The target is 30S ribosomal protein S23 from Bacteroidota, possibly a single domain of it: MFLNLKHKSLDVYLVIRELVKETYKVNILLPVEERFNMIQQIRRAAISVKLNLAEGSTRKSEAERRRFYEISRGSEVEIDAALESAVDLNYFVIEDLNHIGVLLNRCFAMISKMIEK

The starting binder is a nanobody, with both chains numbered sequentially: QVQLVESGGGLVQAGGSLRLSCAASGFTFSTNYTYWYRQAPGKEREWVAAIYRVEGITRYADSVKGRFTISRDNAKNTVYLQMNSLKPEDTAVYYCNVAVFLRGGGAPRYWGQGTQVTVSA

A model of the two together, with the target as the first chain:
């Protein structure tokens, strides 16, 4: 926001911003009993996607950039796995998660291409 | 004992409106998730709409967006589905479904018996 950094113009960064918003919206729907468990872990993972992508984009070494991008992508997997458990526990049906699912898939694909470069 | 009773179905001409009701006993809608589903003859049951415990949050299937509105009356412990601009394709048995959150975790689901909606051309 205040730093004038190149990653802010990346398409993946824009998708990540929307992913974080949607993740928090979905999280507020989870039961209060999960506040210090599932909700907390999902929130941490969502922020981790964004922070690790942003940090990786500032590194001069390709190896370091890849390492941070891999952590970012791994945090998406954590969100996906936690949401699967939410469905297993009947907190959601799949249709409740249509929008976040689209964002996760887009973001995962974009970060994976960045890692492969 | 959790019970759900749908009402308000019937026969209506295309372009018409109906309001379905889902009355509950044994739990409170305002603290749980409520869904409307529908099933046409020979087809799988499909999700239509959801209303959540957080005020102002609702979701709709693409096929009904802009025509159907899900709402809740906490005083009557009742959830509604207002169906406008009805089409013959909306003909189905409509079911109310609730996910009832337990203190220990999990959210068992309960179904009503359904109400028939028939939309004639």
């Amino acid at each position: 926001m205040f730093l004038n950094l190149k990653h802010k113009s990346l398409d993946v960064y824009l998708v990540i911003r929307e992913l974080v918003k949607e993740t928090y919206k979905v999280n507020i729907l989870l039961p209060v009993e999960e506040r210090f468990n599932m909700i907390q872990q999902i929130r941490r993972a969502a922020i981790s996607v964004k922070l690790n992508l942003a940090e990786g984009s500032t590194r001069k070494s390709e190896a370091e950039r890849r390492r941070f991008y891999e952590i970012s992508r791994g945090s998406e997997v954590e969100i996906d796995a936690a949401l699967e458990s939410a469905v297993d526990l009947n907190y959601f049906v799949i249709e409740d998660l249509n929008h976040i699912g689209v964002l996760l898939n887009r973001c995962f694909a974009m970060i994976s291409k960045m890692i492969e470069k | 004992q959790v019970q759900l009773v749908e009402s308000g179905g019937g026969l209506v001409q295309a372009g018409g409106s109906l309001r379905l009701s889902c009355a509950a006993s044994g739990f409170t809608f305002s603290t749980n998730y409520t869904y409307w589903y529908r099933q046409a003859p020979g087809k799988e049951r499909e999700w239509v709409a959801a209303i959540y415990r957080v005020e102002g949050i609702t979701r709709y299937a693409d096929s009904v967006k802009g025509r159907f509105t899900i709402s809740r009356d906490n005083a009557k412990n009742t959830v509604y589905l207002q169906m406008n601009s009805l089409k013959p394709e909306d003909t189905a048995v409509y079911y109310c479904n609730v996910a009832v959150f337990l203190r220990g975790g999990g959210a068992p689901r309960y179904w009503g018996q359904g109400t028939q909606v028939t939309v004639s051309a």

Every structure and effect on binding described here is a computed estimate, presumably a reasonable one, and none has been measured.

What happens when the starting nanobody, the first baseline, takes Arg53Lys, Leu102Ile, Arg103Tyr and Ala107Val?

The round is predicted to be very harmful, leaving no reliable binding position. In the baseline, Arg53 in CDR2 hydrogen-bonds to the backbone of target Leu30, and Ala107 in CDR3 pairs its backbone with target Leu89. Leu102 and Arg103 only graze target Glu33. Lysine's shorter reach or valine's branching could matter, but neither is tested alone.

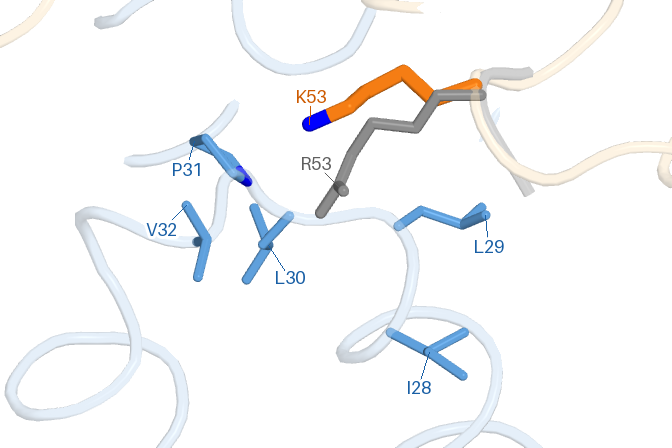
Arg53Lys laid onto the baseline pose near target Leu29, Leu30 and Pro31, with the old side chain gray, the new one orange and target residues blue. Only one of the repeated predictions is pictured each time, with dashes for its possible hydrogen bonds; a bond that most other predictions lack is treated as absent in the text.

How do Arg59Lys, Leu102Lys, Gly106Asn and Arg109Gln fare?

They come out far behind in the prediction, with the pose uncertain. The binder's Arg59 normally forms a salt bridge with target Glu22, while Gly106 and Arg109 hydrogen-bond to target Tyr91 and Asn90. Lysine preserves charge but changes its geometry, and several polar contacts may suffer together.

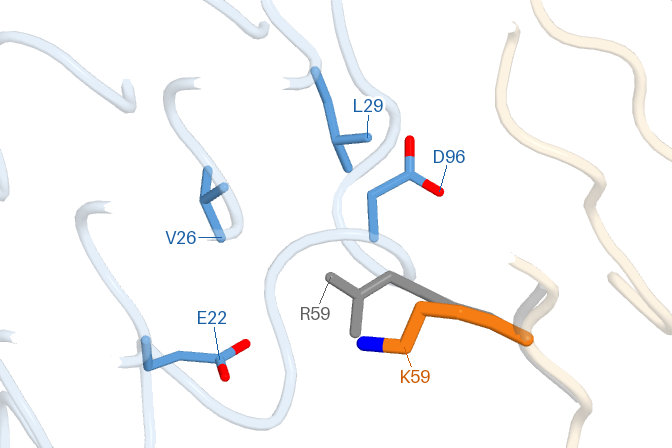
Arg59Lys laid onto the baseline pose near target Glu22 and Asp96.

What does Phe101Tyr do on its own?

It is predicted to weaken binding, and the nanobody can no longer be placed reliably. Phe101 in CDR3 rests against target Pro31 and Tyr91. Tyrosine adds only a hydroxyl, which suggests this spot lacks either room or a partner for a polar tip.

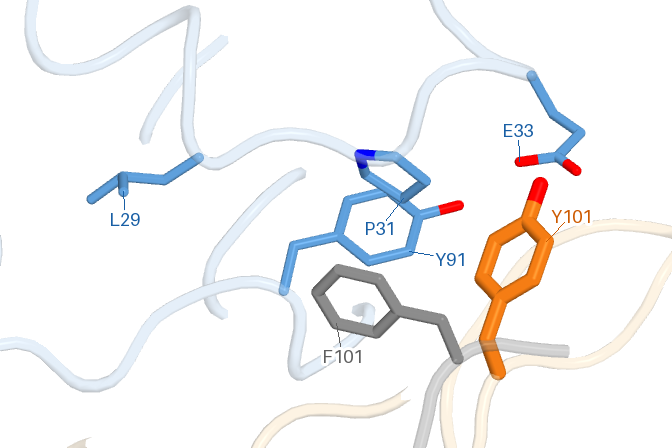
Phe101Tyr with target Pro31, Glu33 and Tyr91.

What follows from Tyr35His, Ala50Tyr and Gly106Tyr?

The modelled interface deteriorates sharply and has no dependable arrangement. The baseline's Tyr35, in CDR1, lies against target Val93 and hydrogen-bonds to target Asp96, which the binder's Ala50 just brushes. A large ring at position 50 might crowd this area, though the other mutations may contribute.

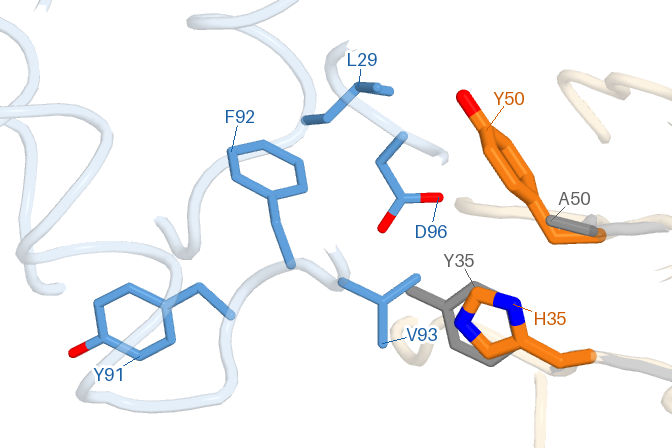
Tyr35His and Ala50Tyr laid onto the baseline pose near target Val93 and Asp96.

And Tyr35Ile alone?

This mutation is predicted to be harmless but no real gain, so the baseline stays. Isoleucine keeps the nonpolar contact with target Val93 and gives up the hydrogen bond to target Asp96. Elsewhere, the binder's Ala107 gains a hydrogen bond to target Asn90, while its Tyr33 loses contact with target Leu29 and Phe92. Position 35 apparently needs neither a ring nor a hydroxyl.

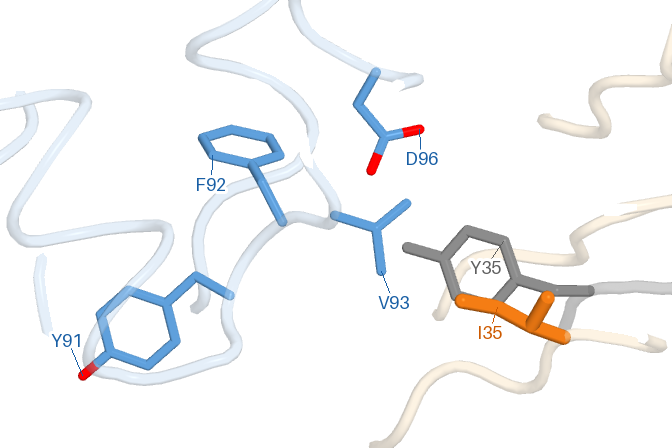
Tyr35Ile with target Val93 and Asp96.

Where do Tyr52Leu, Ala107Tyr and Arg109His leave the design?

It lands far behind in the prediction, without a trustworthy pose. Tyr52 in CDR2 ordinarily covers target Leu29 and hydrogen-bonds to target Asp96, and leucine can supply only the nonpolar half of that. Added bulk at binder position 107, close against target Asn90 and Tyr91, is another plausible cause.

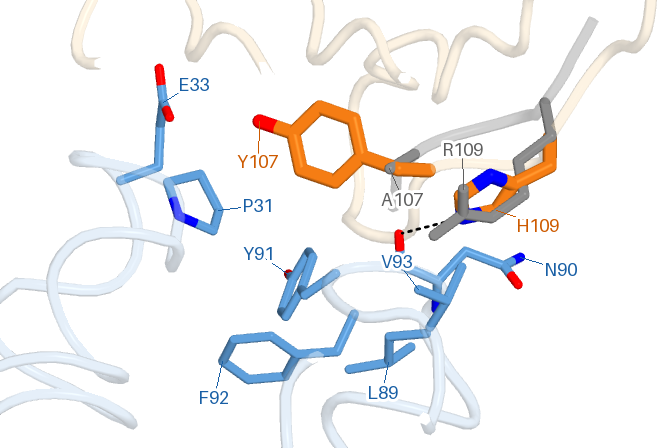
Ala107Tyr and Arg109His with target Leu89, Asn90 and Tyr91.

What is the effect of Tyr35Asp, Gly106Gln and Arg109Asn?

They are predicted to weaken binding greatly, and the docking becomes unclear. Aspartate replaces a hydrogen-bond donor to target Asp96 with a like charge, so repulsion is a reasonable suspicion. The other mutations alter the CDR3 residues that bond to target Tyr91 and Asn90.

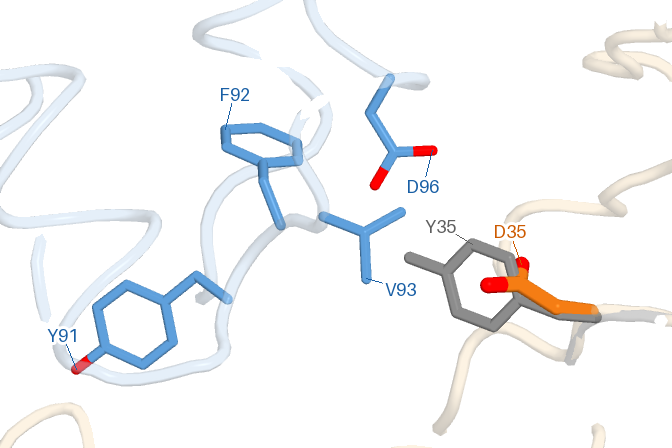
Tyr35Asp laid onto the baseline pose near target Val93 and Asp96.

How does the model respond to Tyr33Phe, Tyr35Gly, Ala99Val and Arg103Ile?

The modelled interface deteriorates, and no pose is convincing. Phenylalanine lacks the hydroxyl with which the binder's Tyr33 bonds to the backbone of target Leu29 and Leu30, and glycine leaves nothing to cover target Val93. Those losses may outweigh changes to the binder's Ala99 and Arg103, which make only glancing contact.

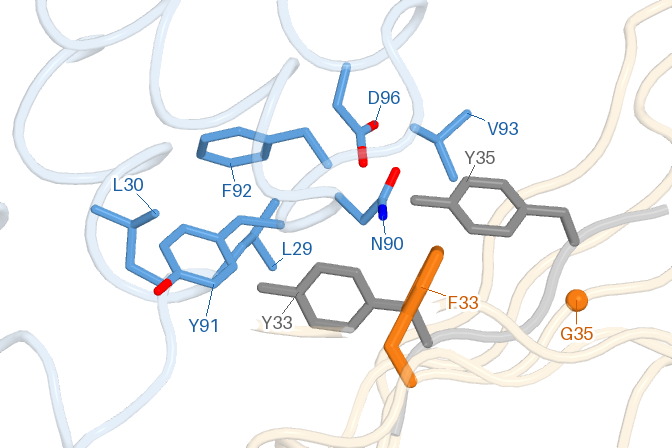
Tyr33Phe and Tyr35Gly with target Leu29, Leu30, Val93 and Asp96.

What about Tyr35Trp, Arg53Ile and Gly106Ala?

This round is predicted to be very harmful, with the binder's placement unresolved. Tryptophan may be too broad for the space beside target Val93 and Asp96, and isoleucine cannot reproduce Arg53's side-chain bond to target Leu30. The contribution of alanine, near target Tyr91, cannot be separated out.

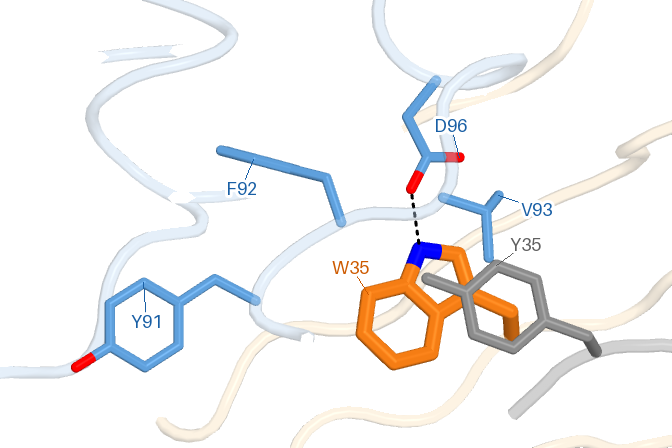
Tyr35Trp with target Phe92, Val93 and Asp96.

What comes of Tyr33Asn, Tyr35Arg, Ala99Asn and Pro108Ile?

The modelled interface improves, and this design becomes the baseline. Arg35 still lies against target Val93 and now forms a salt bridge with target Asp96, a pairing that suits arginine's long nonpolar stem and charged tip. The binder's Asn99 and Ala107 gain hydrogen bonds to target Asn90, while Arg109 loses its own. Asn33 makes much lighter contact than the tyrosine it replaces, and Ile108 only skims target Asn90. The salt bridge is an appealing explanation, but the credit belongs to the set.

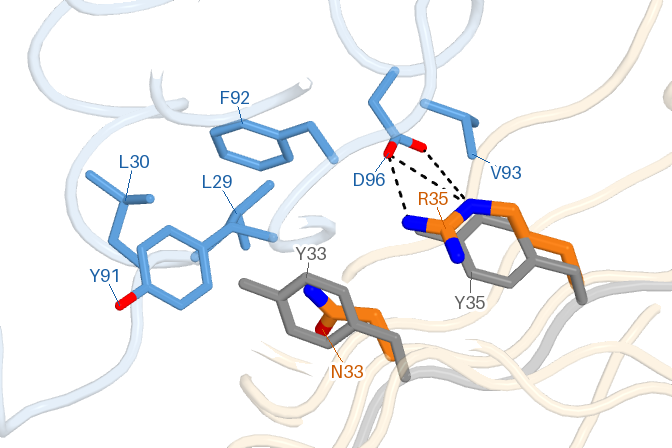
Tyr35Arg and Tyr33Asn with target Leu29, Val93 and Asp96.

How do Val54His, Arg59Asn and Asn99Gln compare with that baseline?

They come out about level in the prediction and are not kept. His54 retains valine's contacts with target Ile28 and Leu29 and adds a hydrogen bond to the Ile28 backbone, where the binder's Arg53 loses one. Gln99 bonds to the backbone of target Tyr91 as well as Asn90, but Asn59 forfeits the salt bridge with target Glu22. Gains and losses may cancel.

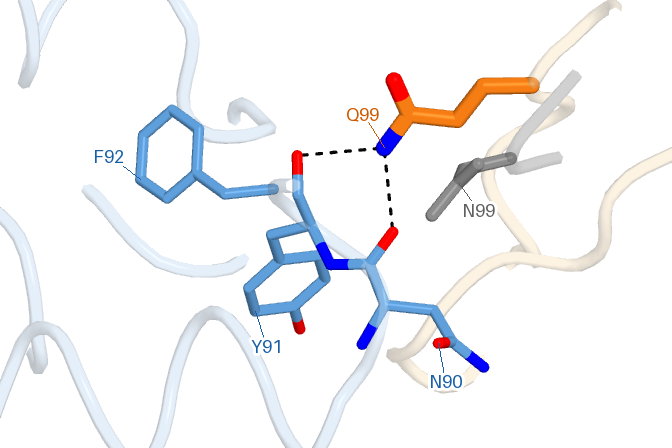
Asn99Gln with target Asn90, Tyr91 and Phe92.

What do Arg35Met, Tyr52Glu, Ile57Thr and Gly106Leu bring?

They are predicted to weaken binding severely, leaving the pose in doubt. Methionine cannot form the salt bridge with target Asp96, and glutamate puts a negative charge where Tyr52 donates a hydrogen bond to that same residue. Threonine also offers target Leu29 less nonpolar surface than Ile57 does.

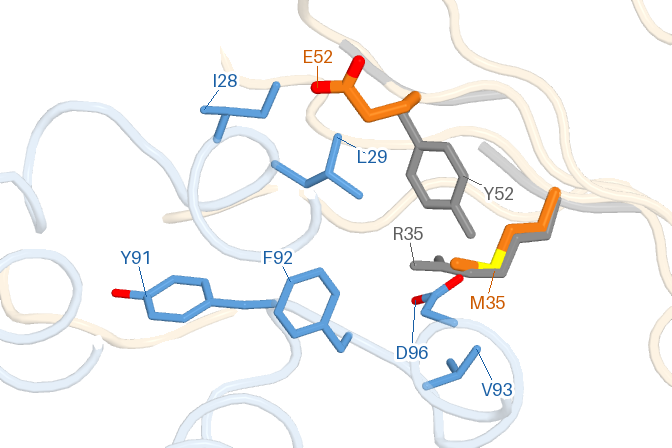
Arg35Met and Tyr52Glu laid onto the baseline pose near target Leu29, Val93 and Asp96.

What happens with Glu55Gly?

It is predicted to be helpful and joins the baseline. The contacts do not explain why: neither residue at this CDR2 position touches the target consistently, and the binder's Ile57 actually leaves target Leu29. Glycine might ease the loop's turn, or removing a negative charge might suit an acidic target surface.

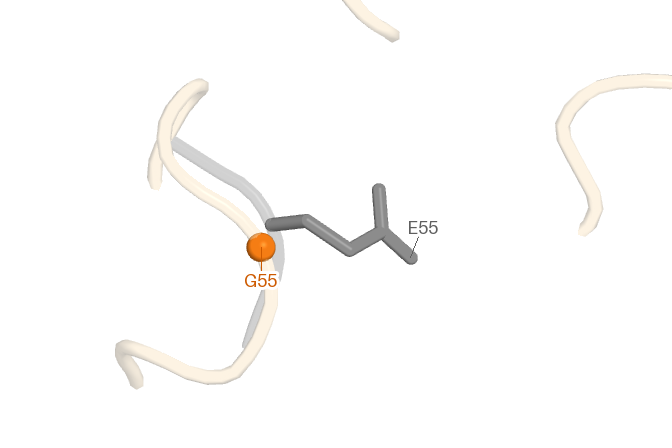
Glu55Gly, with no target residue close enough to be drawn.

How do Arg35Tyr, Arg103Lys and Gly106Trp turn out?

The design comes out behind in the prediction. Tyr35 keeps contact with target Val93 but trades the salt bridge to target Asp96 for a hydrogen bond, which may be the cost. Lys103 grazes target Glu33 as arginine does, and the binder's Asn33 switches its hydrogen bond from target Leu29 to Tyr91. Trp106 preserves the backbone bond to target Tyr91 and leans on target Leu89, so a large side chain can fit there.

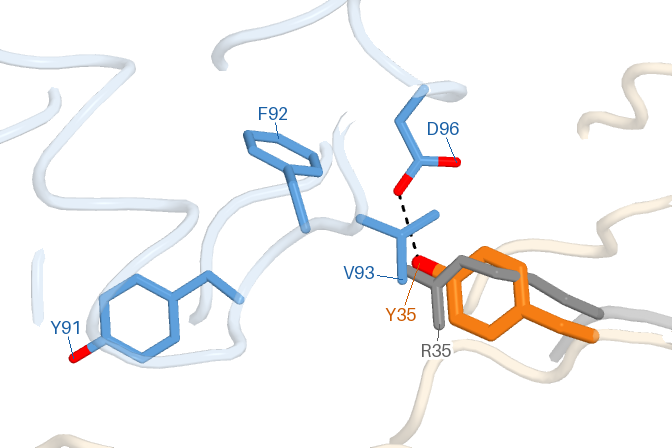
Arg35Tyr with target Val93 and Asp96.

What does Ala107Tyr do by itself?

The modelled interface deteriorates badly, and no reliable pose remains. The binder's Ala107 sits against target Asn90 and uses its backbone to bond with both that residue and target Leu89. Tyrosine has the same backbone groups, so its bulk probably prevents the close approach they need. That also fits the earlier rounds with valine or tyrosine here.

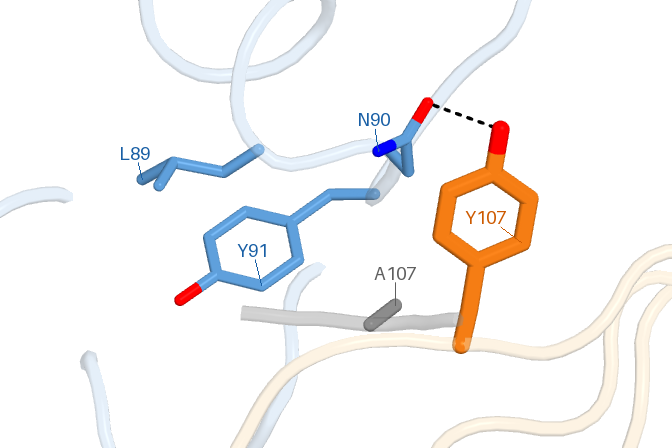
Ala107Tyr with target Leu89, Asn90 and Tyr91.

What results from Asn33Asp, Arg35Val, Tyr52Thr and Val54Ile?

The combination is predicted to be very harmful, and the complex is poorly defined. Valine and threonine remove the salt bridge and long hydrogen-bonding side chain that meet target Asp96. Aspartate also cannot donate a hydrogen bond to the backbone of target Leu29 as Asn33 can. Isoleucine, beside target Ile28 and Leu29, is chemically the mildest change.

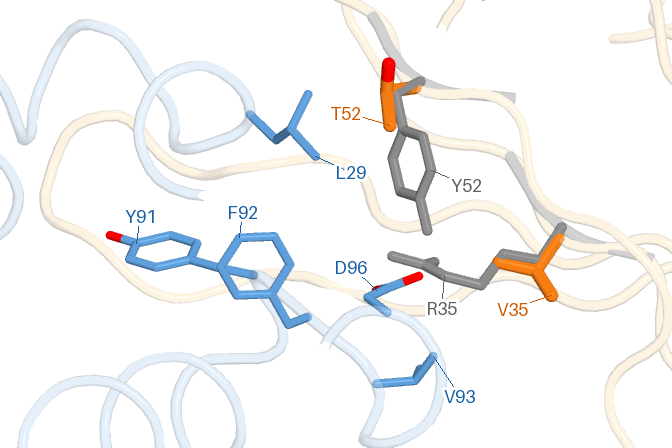
Arg35Val and Tyr52Thr laid onto the baseline pose near target Leu29, Val93 and Asp96.

And Tyr52Phe, Arg53Tyr and Ala107Arg?

These fall far behind in the prediction, with no credible docking. Phenylalanine lacks the hydroxyl that bonds to target Asp96, and Arg53's bonds to the backbone of target Ile28 and Leu30 are put at risk. Arginine at binder position 107 may be enough to explain the result, given how tyrosine fares there alone.

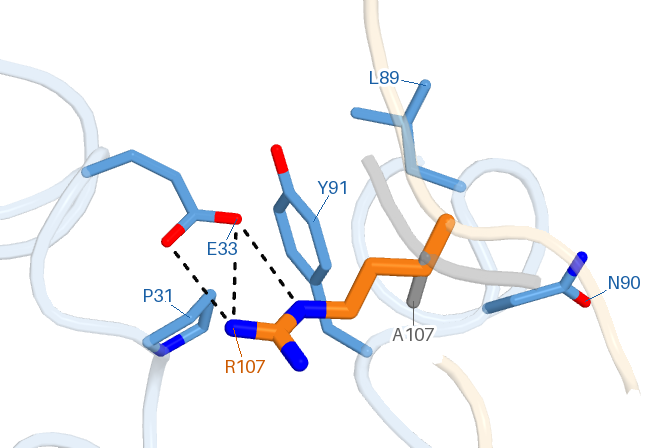
Ala107Arg with target Leu89, Asn90 and Tyr91.

How does Arg109Thr affect things?

It is predicted to weaken binding. Arg109 only brushes target Asn90 and Val93, and threonine keeps just the light touch on Asn90. The binder's Asn33 also loses its hydrogen bond to target Leu29, hinting at an indirect shift, though these small changes do not fully explain the result.

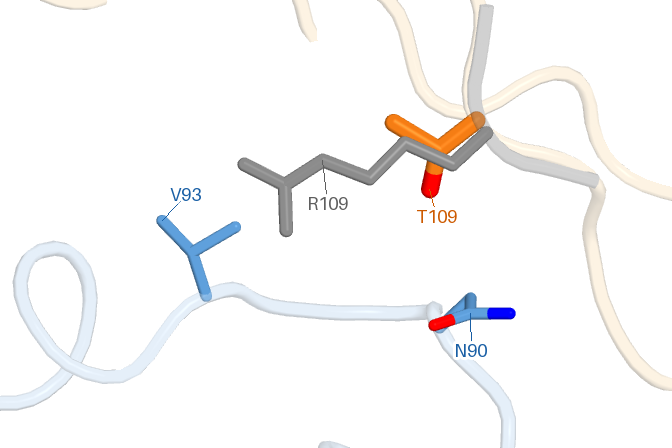
Arg109Thr with target Asn90 and Val93.

What do Asn33Gly, Arg53Met and Ile57Glu do together?

They are predicted to strengthen binding and are carried forward. Glu57 turns a nonpolar contact with target Lys25 into a salt bridge. Gly33 and Met53 give up their predecessors' hydrogen bonds, but the binder's Asn32 now rests on target Leu29 and bonds to the backbone of target Leu29 and Tyr91. Glycine may make room for this rearrangement, although no mutation is isolated. Arg53's bonds are evidently dispensable in this setting.

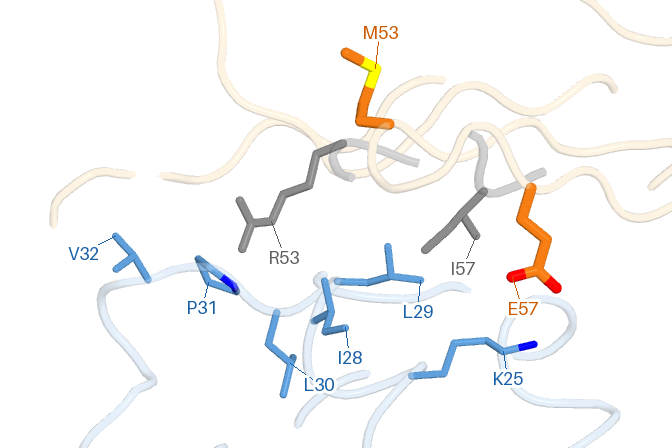
Arg53Met and Ile57Glu with target Lys25, Ile28, Leu29 and Leu30.

That design is the best overall, far ahead of the start in the prediction and with a confidently modelled interface. It carries Tyr33Gly, Tyr35Arg, Arg53Met, Glu55Gly, Ile57Glu, Ala99Asn and Pro108Ile.

Its sequence is: QVQLVESGGGLVQAGGSLRLSCAASGFTFSTNGTRWYRQAPGKEREWVAAIYMVGGETRYADSVKGRFTISRDNAKNTVYLQMNSLKPEDTAVYYCNVNVFLRGGGAIRYWGQGTQVTVSA

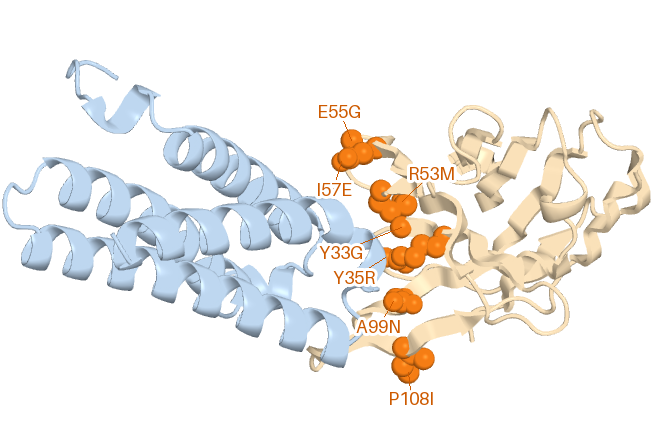
The final complex, with the target pale blue, the binder pale orange and side chains that differ from the start as orange spheres.

So what does this target want from a binder?

On the target's helices, the predictions favor complementary charges alongside nonpolar contact. The binder's Arg35 and Tyr52 both engage target Asp96 while covering target Val93 and Leu29, respectively. Its Glu57 pairs with target Lys25, and its Arg59 with target Glu22, despite also lying near the like charge of Lys25. Binder Val54 supplies nonpolar surface for target Ile28 and Leu29, and framework Trp47 rests on target Glu95.

Around the target's loops, the predictions favor a close fit and backbone hydrogen bonds. The binder's Asn32 and Asn99 offer amides to the target backbone, while Gly106 and Ala107 use their own backbones to hold target Leu89 to Tyr91. Single mutations support a small residue at binder position 107, phenylalanine at 101, glycine at 55, and arginine over threonine at 109.

The clearest things to avoid are bulk at binder position 107 and a hydroxyl on Phe101. Acidic residues facing target Asp96 and replacements for the binder's Tyr52 also look unfavorable in the predictions, although they appear only alongside other mutations.